The target is a helix-turn-helix domain from Pseudomonadota.

Target sequence: MNSEHFVRLALDILKCSQKELAGKLGVSSTQISKWKKGEHMSDDMEKKFRKITNIGEYSPLLVEWAGSVSNAEKWDRLMHFIADRVHDRAETGYVTTPLLDEEGFLCEETIDTLEKMGLSAPKIVPC

Starting minibinder sequence: PSEEEARRAYRELLEQIAEKYLAVAARKGKSPKEIDAEEFREVLREVAEENKDDPELAEILLSF

Predicted structure:
Amino acid sequence: MNSEHFVRLALDILKCSQKELAGKLGVSSTQISKWKKGEHMSDDMEKKFRKITNIGEYSPLLVEWAGSVSNAEKWDRLMHFIADRVHDRAETGYVTTPLLDEEGFLCEETIDTLEKMGLSAPKIVPC
Amino acid sequence: PSEEEARRAYRELLEQIAEKYLAVAARKGKSPKEIDAEEFREVLREVAEENKDDPELAEILLSF
Repeated sequence: MNSEHFVRLALDILKCSQKELAGKLGVSSTQISKWKKGEHMSDDMEKKFRKITNIGEYSPLLVEWAGSVSNAEKWDRLMHFIADRVHDRAETGYVTTPLLDEEGFLCEETIDTLEKMGLSAPKIVPC
Repeated sequence: PSEEEARRAYRELLEQIAEKYLAVAARKGKSPKEIDAEEFREVLREVAEENKDDPELAEILLSF
């Protein structure tokens, strides 16, 4: 899923080494390296990462792209409102919270679209 | 609307915002990374103008 993004974000937020992160999580540095290469991370481990980074339910990709949890929240709110307005209650297959989708595919697609059009890691803060 | 129609409409509005963002950056002689919050609100105002036929959407865009 997003194991690489979880590790990268945790190292950045906590300002720690890979060895220190491994210690905080109770795992080996080798396991951290495997996750950085995209090895699957269990749901329980994802919960641990979310707890130590305090990103709540946001995608680590989104938080990294937005530059902070606060910015991620503002982007999520914007995308939710435009998705909701465009398609009221898309109950099958389409969600009105595109940046909080369970598997992260729509969030990844949203960020990829913006980056491909030239809107890279933003310095802006949508209200 | 069908799932496909819903996703297309979301993507189209997203692309409209991004296109206007790049246009605003170009007019100001800035790279996209240099756009600040006030300039992004200008982007949303311009997108709202392009969507004035949908007053509820325009109001949402102007609220940010």

All structures and binding effects described here are computed predictions, and none has been measured.

How do the binder mutations Y10D, Y21L and L57E affect binding strength, with the starting design as the reference?

Prediction: Binding strength decreases, and the reference stays. In the starting binder, Y10 on helix 1 lies against the target's M79, I82, A83 and P98 and hydrogen-bonds to T110. Binder Y21 touches target L119, and L57 on helix 3 touches target R85. The mutant has no reliable placement, so its contacts are unknown. Putting a short, charged aspartate in the largely nonpolar site of Y10 is a plausible cause.

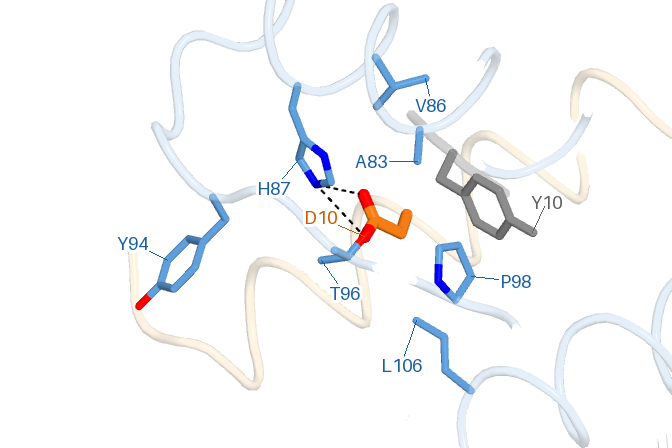
Y10D near target A83, P98 and L106, with the old side chain gray, the new one orange and target residues blue. Here and below, any dashes link polar atoms that lie close in one sampled model; the text goes by what most predictions agree on, which may be fewer bonds.

Would Y10F, L14K and F64K strengthen the binder's grip on the target?

Prediction: No, they weaken it, and the reference is kept. No dependable bound structure emerges. Phenylalanine lacks the hydroxyl that Y10 can offer to target T110. The lysines bring charge to two mostly nonpolar sites: binder L14 rests on the target's M79, T110 and T113, and the terminal F64 on its R77, L78 and F81. Any of the three could be responsible.

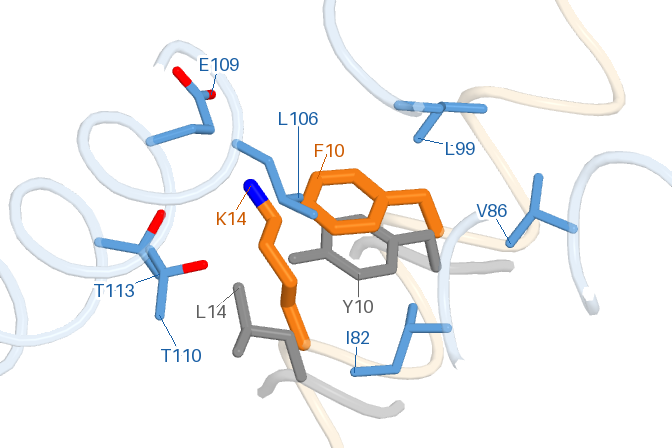
Y10F and L14K beside target I82, L106, T110 and T113.

True or false: compared with the reference, A9R, E19Q and E56I change binding very little.

Prediction: False; binding improves greatly, and this design becomes the reference. On helix 1, R9 keeps the contact alanine had with target V86, while Q19 settles onto target M117, which glutamate only grazed. On helix 3, I56 exchanges a salt bridge with target R85 for nonpolar contact with F81. The binder shifts, bringing its L13, L14 and E15 against the target's R85, I82 and T113, respectively. Better packing may explain the gain, though no single mutation can be credited.

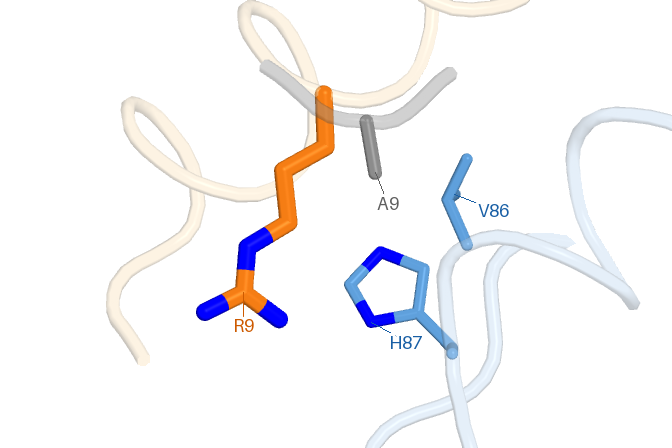
A9R next to target V86 and H87.

Can I order a design with Q19F, R41M and F64W without worrying about losing binding?

Prediction: No, binding likely drops sharply, so the reference stands. Binder F64 now nestles against the target's K74, W75 and I124, with a backbone hydrogen bond to K74. The bulkier tryptophan retains only the packing on K74. F19 scarcely reaches target M117, and the binder moves, breaking the salt bridge from its D54 to target R85. R41M removes a positive charge from near target K74, but any relief appears to be outweighed.

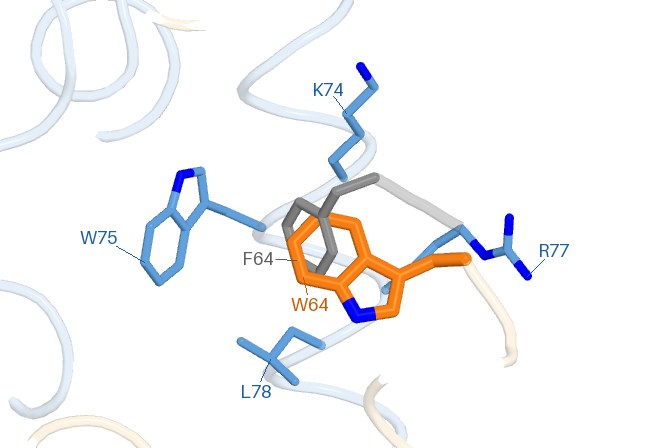
F64W with target K74, W75, R77 and L78.

Could R7V, R9Y and F64Q weaken the interaction with the target?

Prediction: Yes, they likely weaken it a great deal, and none is retained. V7 loses the contact arginine made with target F105. Y9 keeps target V86 and adds a hydrogen bond to R89, while Q64 leaves the target's K74 and W75 for R77 and F81. As the binder shifts, its L14 comes away from target I82 and L114. The new polar bonds seem a poor trade for that nonpolar packing.

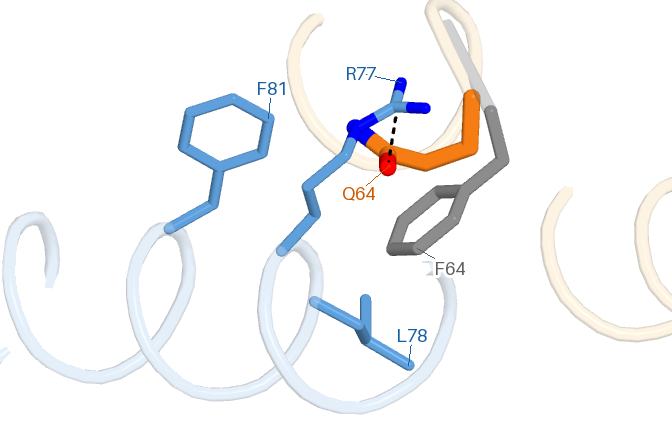
F64Q beside target R77, L78 and F81.

What do D54E, S63H and F64L do to the strength of the complex?

Prediction: They weaken it severely, leaving the reference in place. The binder's position becomes uncertain. In the reference, binder D54 forms a salt bridge with target R85, S63 hydrogen-bonds to target R77, and F64 lies against target W75. Glutamate keeps the charge but lengthens the reach, histidine is much larger than serine, and leucine lacks the flat ring. These contacts may depend on shape as much as on chemical class.

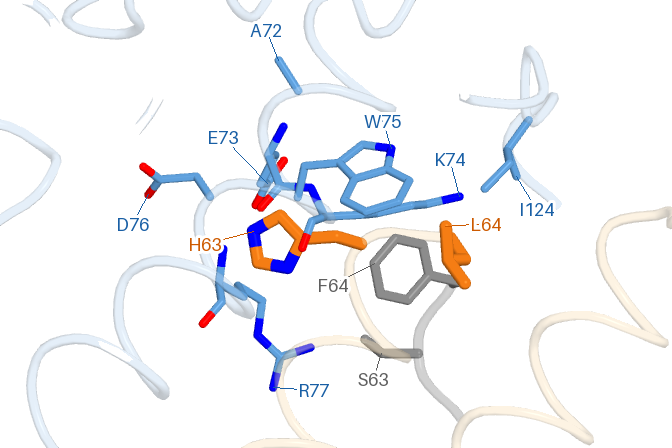
F64L and S63H near target K74, W75, R77 and I124.

Identify the impact of L14T, A18G and F64L on binding strength.

Prediction: Binding strength falls steeply, and the mutations are dropped. There is no trustworthy model of this complex. Binder L14 normally fits among the target's I82, T110, T113 and L114, and A18 touches target M117. Threonine and glycine offer less nonpolar surface, and both tend to destabilize a helix. F64L again removes the terminal ring, so the loss cannot be assigned to helix 1 alone.

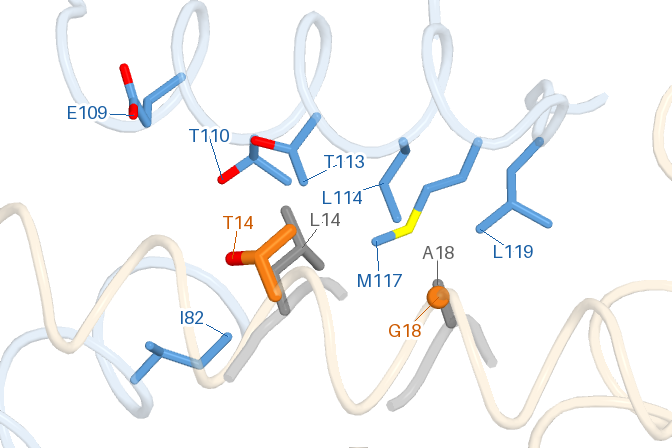
L14T and A18G facing target I82, T113, L114 and M117.

Would K33D, A37P and E59M tighten the binder's hold?

Prediction: No, they loosen it considerably, and the reference is unchanged. Binder K33, in a loop, touches target G118, and A37 on helix 2 touches target I124, whereas E59 has no lasting target contact. The mutant finds no convincing placement. Proline may distort helix 2, or the charge reversal may disturb the loop, but the contacts cannot settle which.

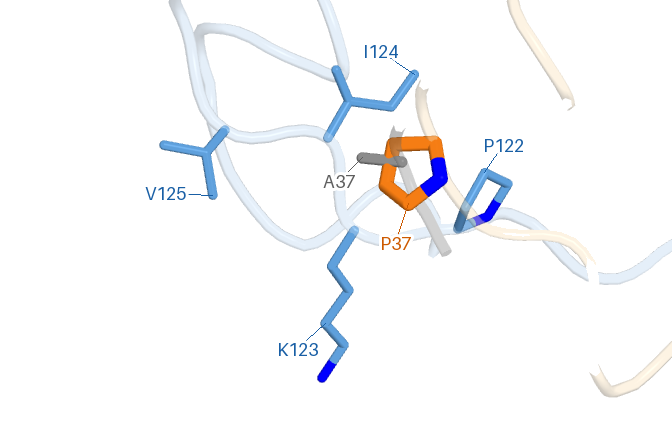
A37P beside target P122, K123, I124 and V125.

True or false: R11S, P32I and F40Y leave binding much as it is in the reference.

Prediction: False; binding deteriorates badly, and the design is set aside. Serine at binder position 11 loses the salt bridge to target E109. On helix 2, Y40 keeps target W75 and hydrogen-bonds to the K74 backbone, but gives up the contacts phenylalanine had with P122 and I124. I32 gains a hold on target L119. The binder shifts and its L14 leaves target I82, so the losses on helix 1 may matter most.

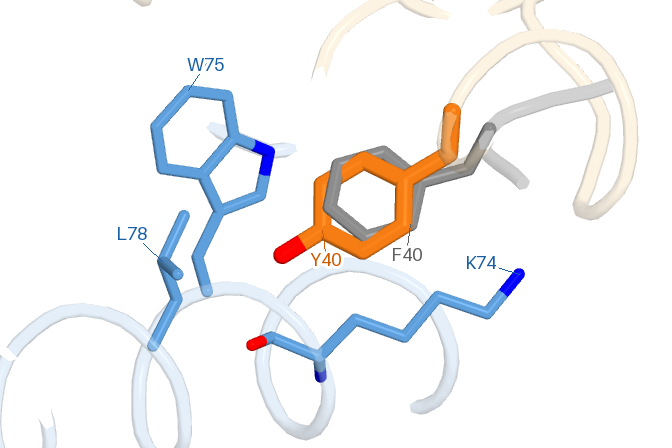
F40Y near target K74, W75 and L78.

Is it safe to order E3K, R9K and F40M if I want to keep the binding I have?

Prediction: Yes, binding should hold steady, though without a gain the reference stays. Binder K3 picks up a contact with target Y94, and K9 touches target V86 as arginine did. M40 loses the ring's contacts with target W75, P122 and I124, while binder F64 gains target L78. Either the F40 contacts are dispensable or the gains offset them.

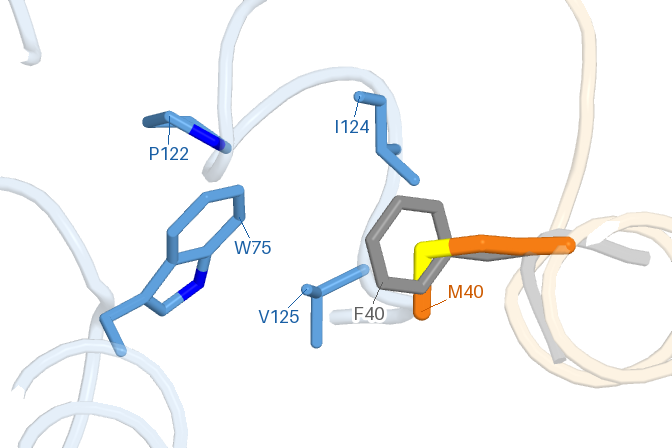
F40M with target W75, P122, I124 and V125.

Might A6I, P32T and L57I weaken the interaction?

Prediction: Yes, probably by a wide margin, so the reference remains. Binder A6 only brushes target V86, whereas the larger I6 reaches A90 and T92. T32 hydrogen-bonds to the backbone of target S120, but I57 loses the contact leucine had with target F81. The binder shifts, and both its L14 and I17 leave target I82. Contacts gained at the edge apparently fail to replace those at the center.

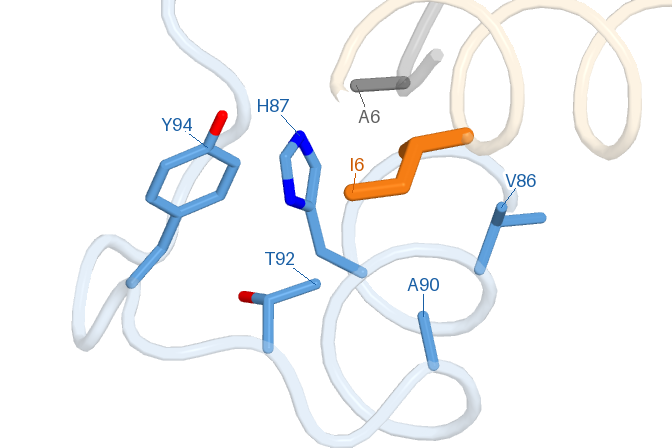
A6I near target V86, A90 and T92.

What happens to the strength of the complex with R7F, L13Y and D54L?

Prediction: It falls markedly, and none of these is kept. Binder F7 spreads over the target's L99, F105, L106 and E109, where arginine touched F105. However, Y13 keeps only I82 of leucine's two target partners, losing R85. L54 cannot form the salt bridge to target R85, although binder D53 takes it over. Binder L14 also loses target L114. With gains and losses so mixed, the contacts do not readily explain the size of the drop.

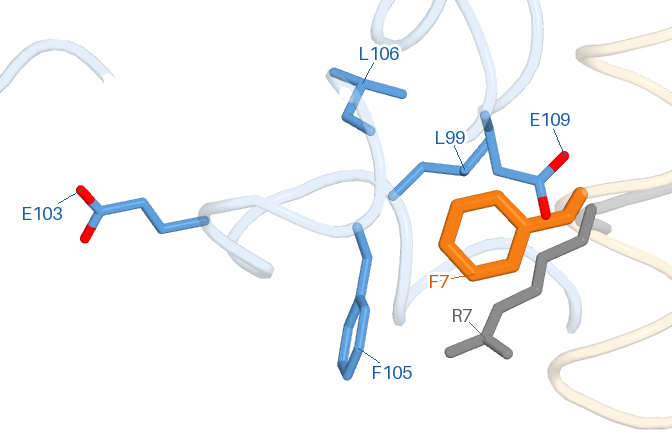
R7F against target L99, F105, L106 and E109.

Identify the effect of L14R, L22F and E59Q on binding strength.

Prediction: Binding strength decreases greatly, and the reference holds. No bound arrangement is reliable. Arginine puts a long, charged side chain where binder L14 meets target I82 and L114, and phenylalanine adds bulk where L22 meets target M117 and L119. Since binder E59 has no stable target contact, the two leucine mutations are the likelier causes.

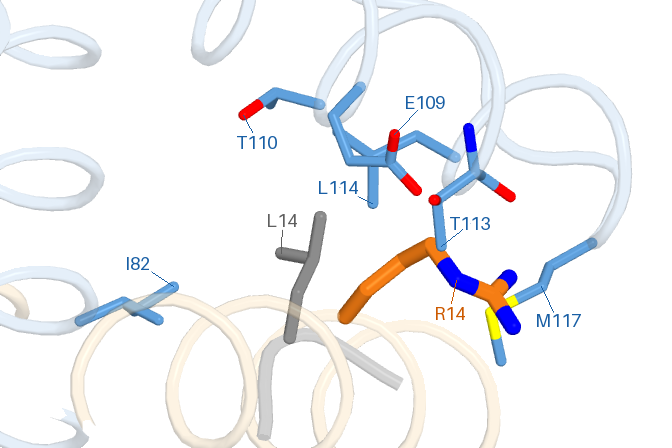
L14R among target I82, T110, T113 and L114.

Would R9K, Y10L and Q19E give the binder a firmer grip?

Prediction: No, the grip is far weaker, and the design is discarded. Its placement is unresolved. In the reference, binder Y10 contacts the target's M79, I82, A83, L106 and E109 and hydrogen-bonds to T110. Leucine offers neither the ring nor the hydroxyl. R9K has been tolerated in another combination and Q19E restores the starting residue, so Y10L is the main suspect, although the lost Q19 contact with target M117 may contribute.

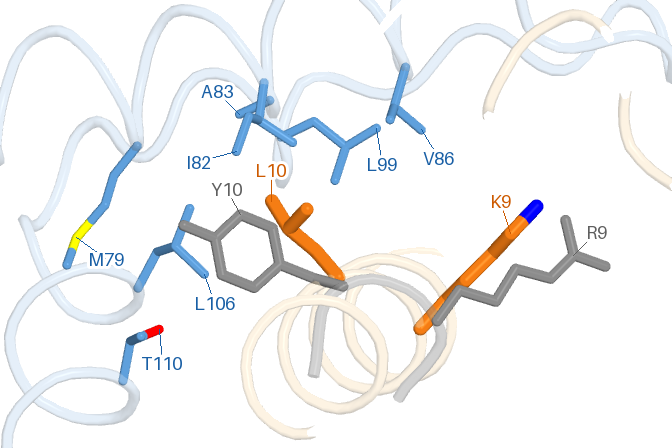
Y10L and R9K near target M79, I82, V86 and T110.

True or false: relative to the reference, P1S, L13E and P32V make little difference to binding.

Prediction: False; binding improves, and this design is the new reference. Binder L13 touched target I82 and R85. E13 instead lies along R85 and V86 and forms a salt bridge with R89, so an acid appears to suit this arginine-lined edge. In the binder's loop, V32 rests on target L119, which proline only skimmed, while S1 has no lasting contact. Binder R7 also gains a salt bridge with target E109. The three mutations are not tested separately.

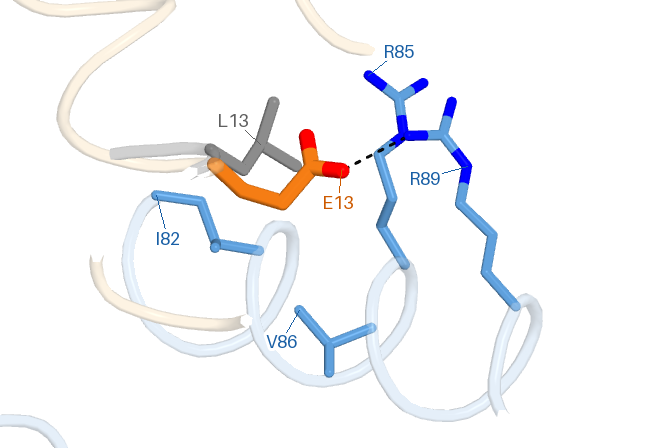
L13E beside target I82, R85, V86 and R89.

Can I order L14S, I35W and I60Y without risking a loss of binding?

Prediction: No, a large drop is likely, so the reference is retained. The small, polar S14 hardly reaches target I82 and T110, giving up the close fit of leucine. W35 makes only a glancing contact with target N71. Y60 keeps isoleucine's contacts with target L78 and F81 and adds a hydrogen bond to the R77 backbone. The binder shifts, and its Y10 loses target L99 and E109. An underfilled site at position 14 is a reasonable explanation.

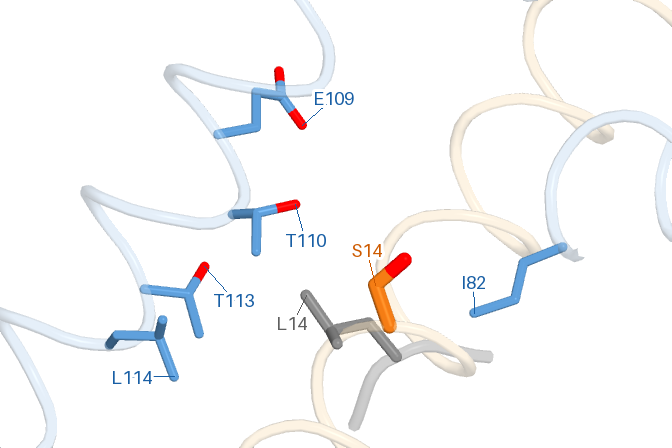
L14S facing target I82, T110, T113 and L114.

Could E3Y, E5Q and R11H make the interaction weaker?

Prediction: Yes, they likely do, and the reference stays. Near the start of helix 1, binder E3 and E5 rest on target P98 and Y94, which their replacements merely graze. H11 hydrogen-bonds to target T113 but loses arginine's salt bridge with E109. Binder E13 also slips off target R85 and V86. Several small losses along this helix probably add up.

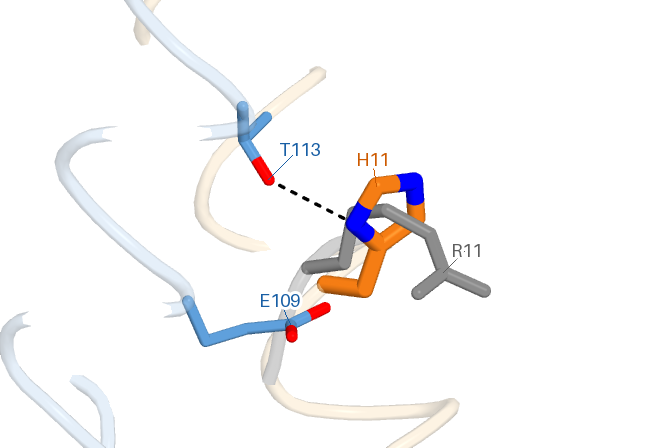
R11H with target E109 and T113.

What do R7M, Q19F and Y21F do to the strength of the complex?

Prediction: Nothing notable, so the reference is not replaced. Binder M7 trades a salt bridge with target E109 for broader packing on P98, F105, L106 and E109, perhaps an even exchange. F21 touches target L119 as tyrosine did, suggesting the hydroxyl is unnecessary. F19 has little contact with target M117. Its tolerance here hints that the earlier loss with Q19F came from the accompanying R41M or F64W.

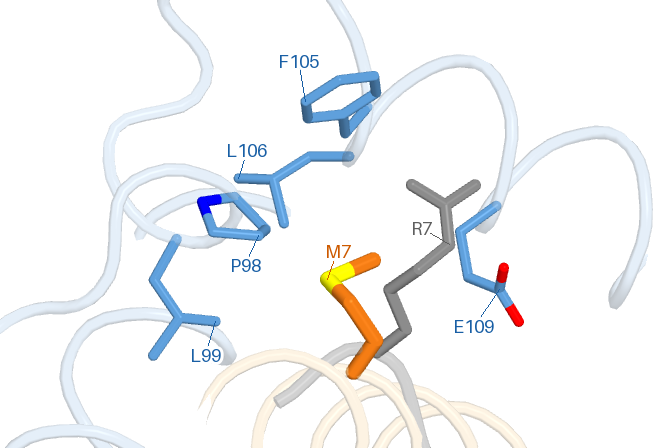
R7M near target P98, F105, L106 and E109.

How do Y10L, E13L and D53E affect binding strength?

Prediction: Binding strength drops heavily, and the reference is kept. The mutant has no dependable position on the target. Y10L removes the ring that spans the target's M79, I82, A83, L99, F105 and L106, along with the hydrogen bond to T110. E13L removes the salt bridge to target R89, while binder D53 has no regular target contact. Earlier references accommodate leucine at position 13, which again points toward Y10L.

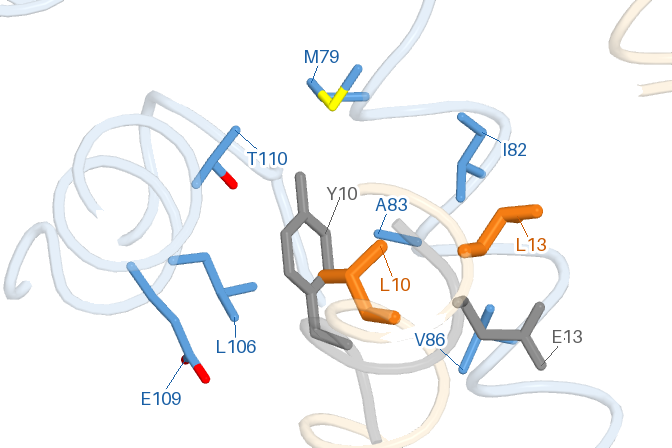
Y10L and E13L near target M79, I82, V86 and T110.

The best design overall combines A9R, E19Q and E56I with P1S, L13E and P32V. It is predicted to bind far better than the starting design, with a confidently modelled interface.

Final sequence: SSEEEARRRYREELEQIAQKYLAVAARKGKSVKEIDAEEFREVLREVAEENKDDPILAEILLSF

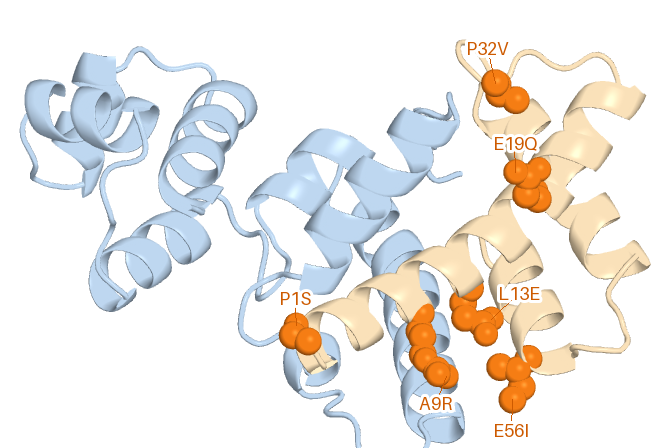
The whole final complex, with the target pale blue, the binder pale orange and side chains that differ from the start as orange spheres.

The predictions favor a binder whose first helix sets tyrosine at position 10 and leucine at 14 into the largely nonpolar surface around the target's I82, L106, T110 and L114. A second group of contacts comes from nonpolar I56, L57 and I60 on target F81, with a terminal phenylalanine against target K74, W75 and L78. Binder A18, Y21, L22 and V32 cover the target's M117 and L119.

Around this packing, the predictions favor complementary charge: acids at binder positions 13 and 54 for target R89 and R85, and arginine at 11 for target E109. There appears to be room for methionine at 7 or 40, lysine at 9 and phenylalanine at 21.

The changes to avoid are replacing Y10 or F64, even with similar residues, and putting a small or charged side chain at position 14. Every design that does so is predicted to bind worse, though always with other mutations alongside. The predictions also disfavor gaining peripheral contacts at the cost of pulling L14 away from target I82.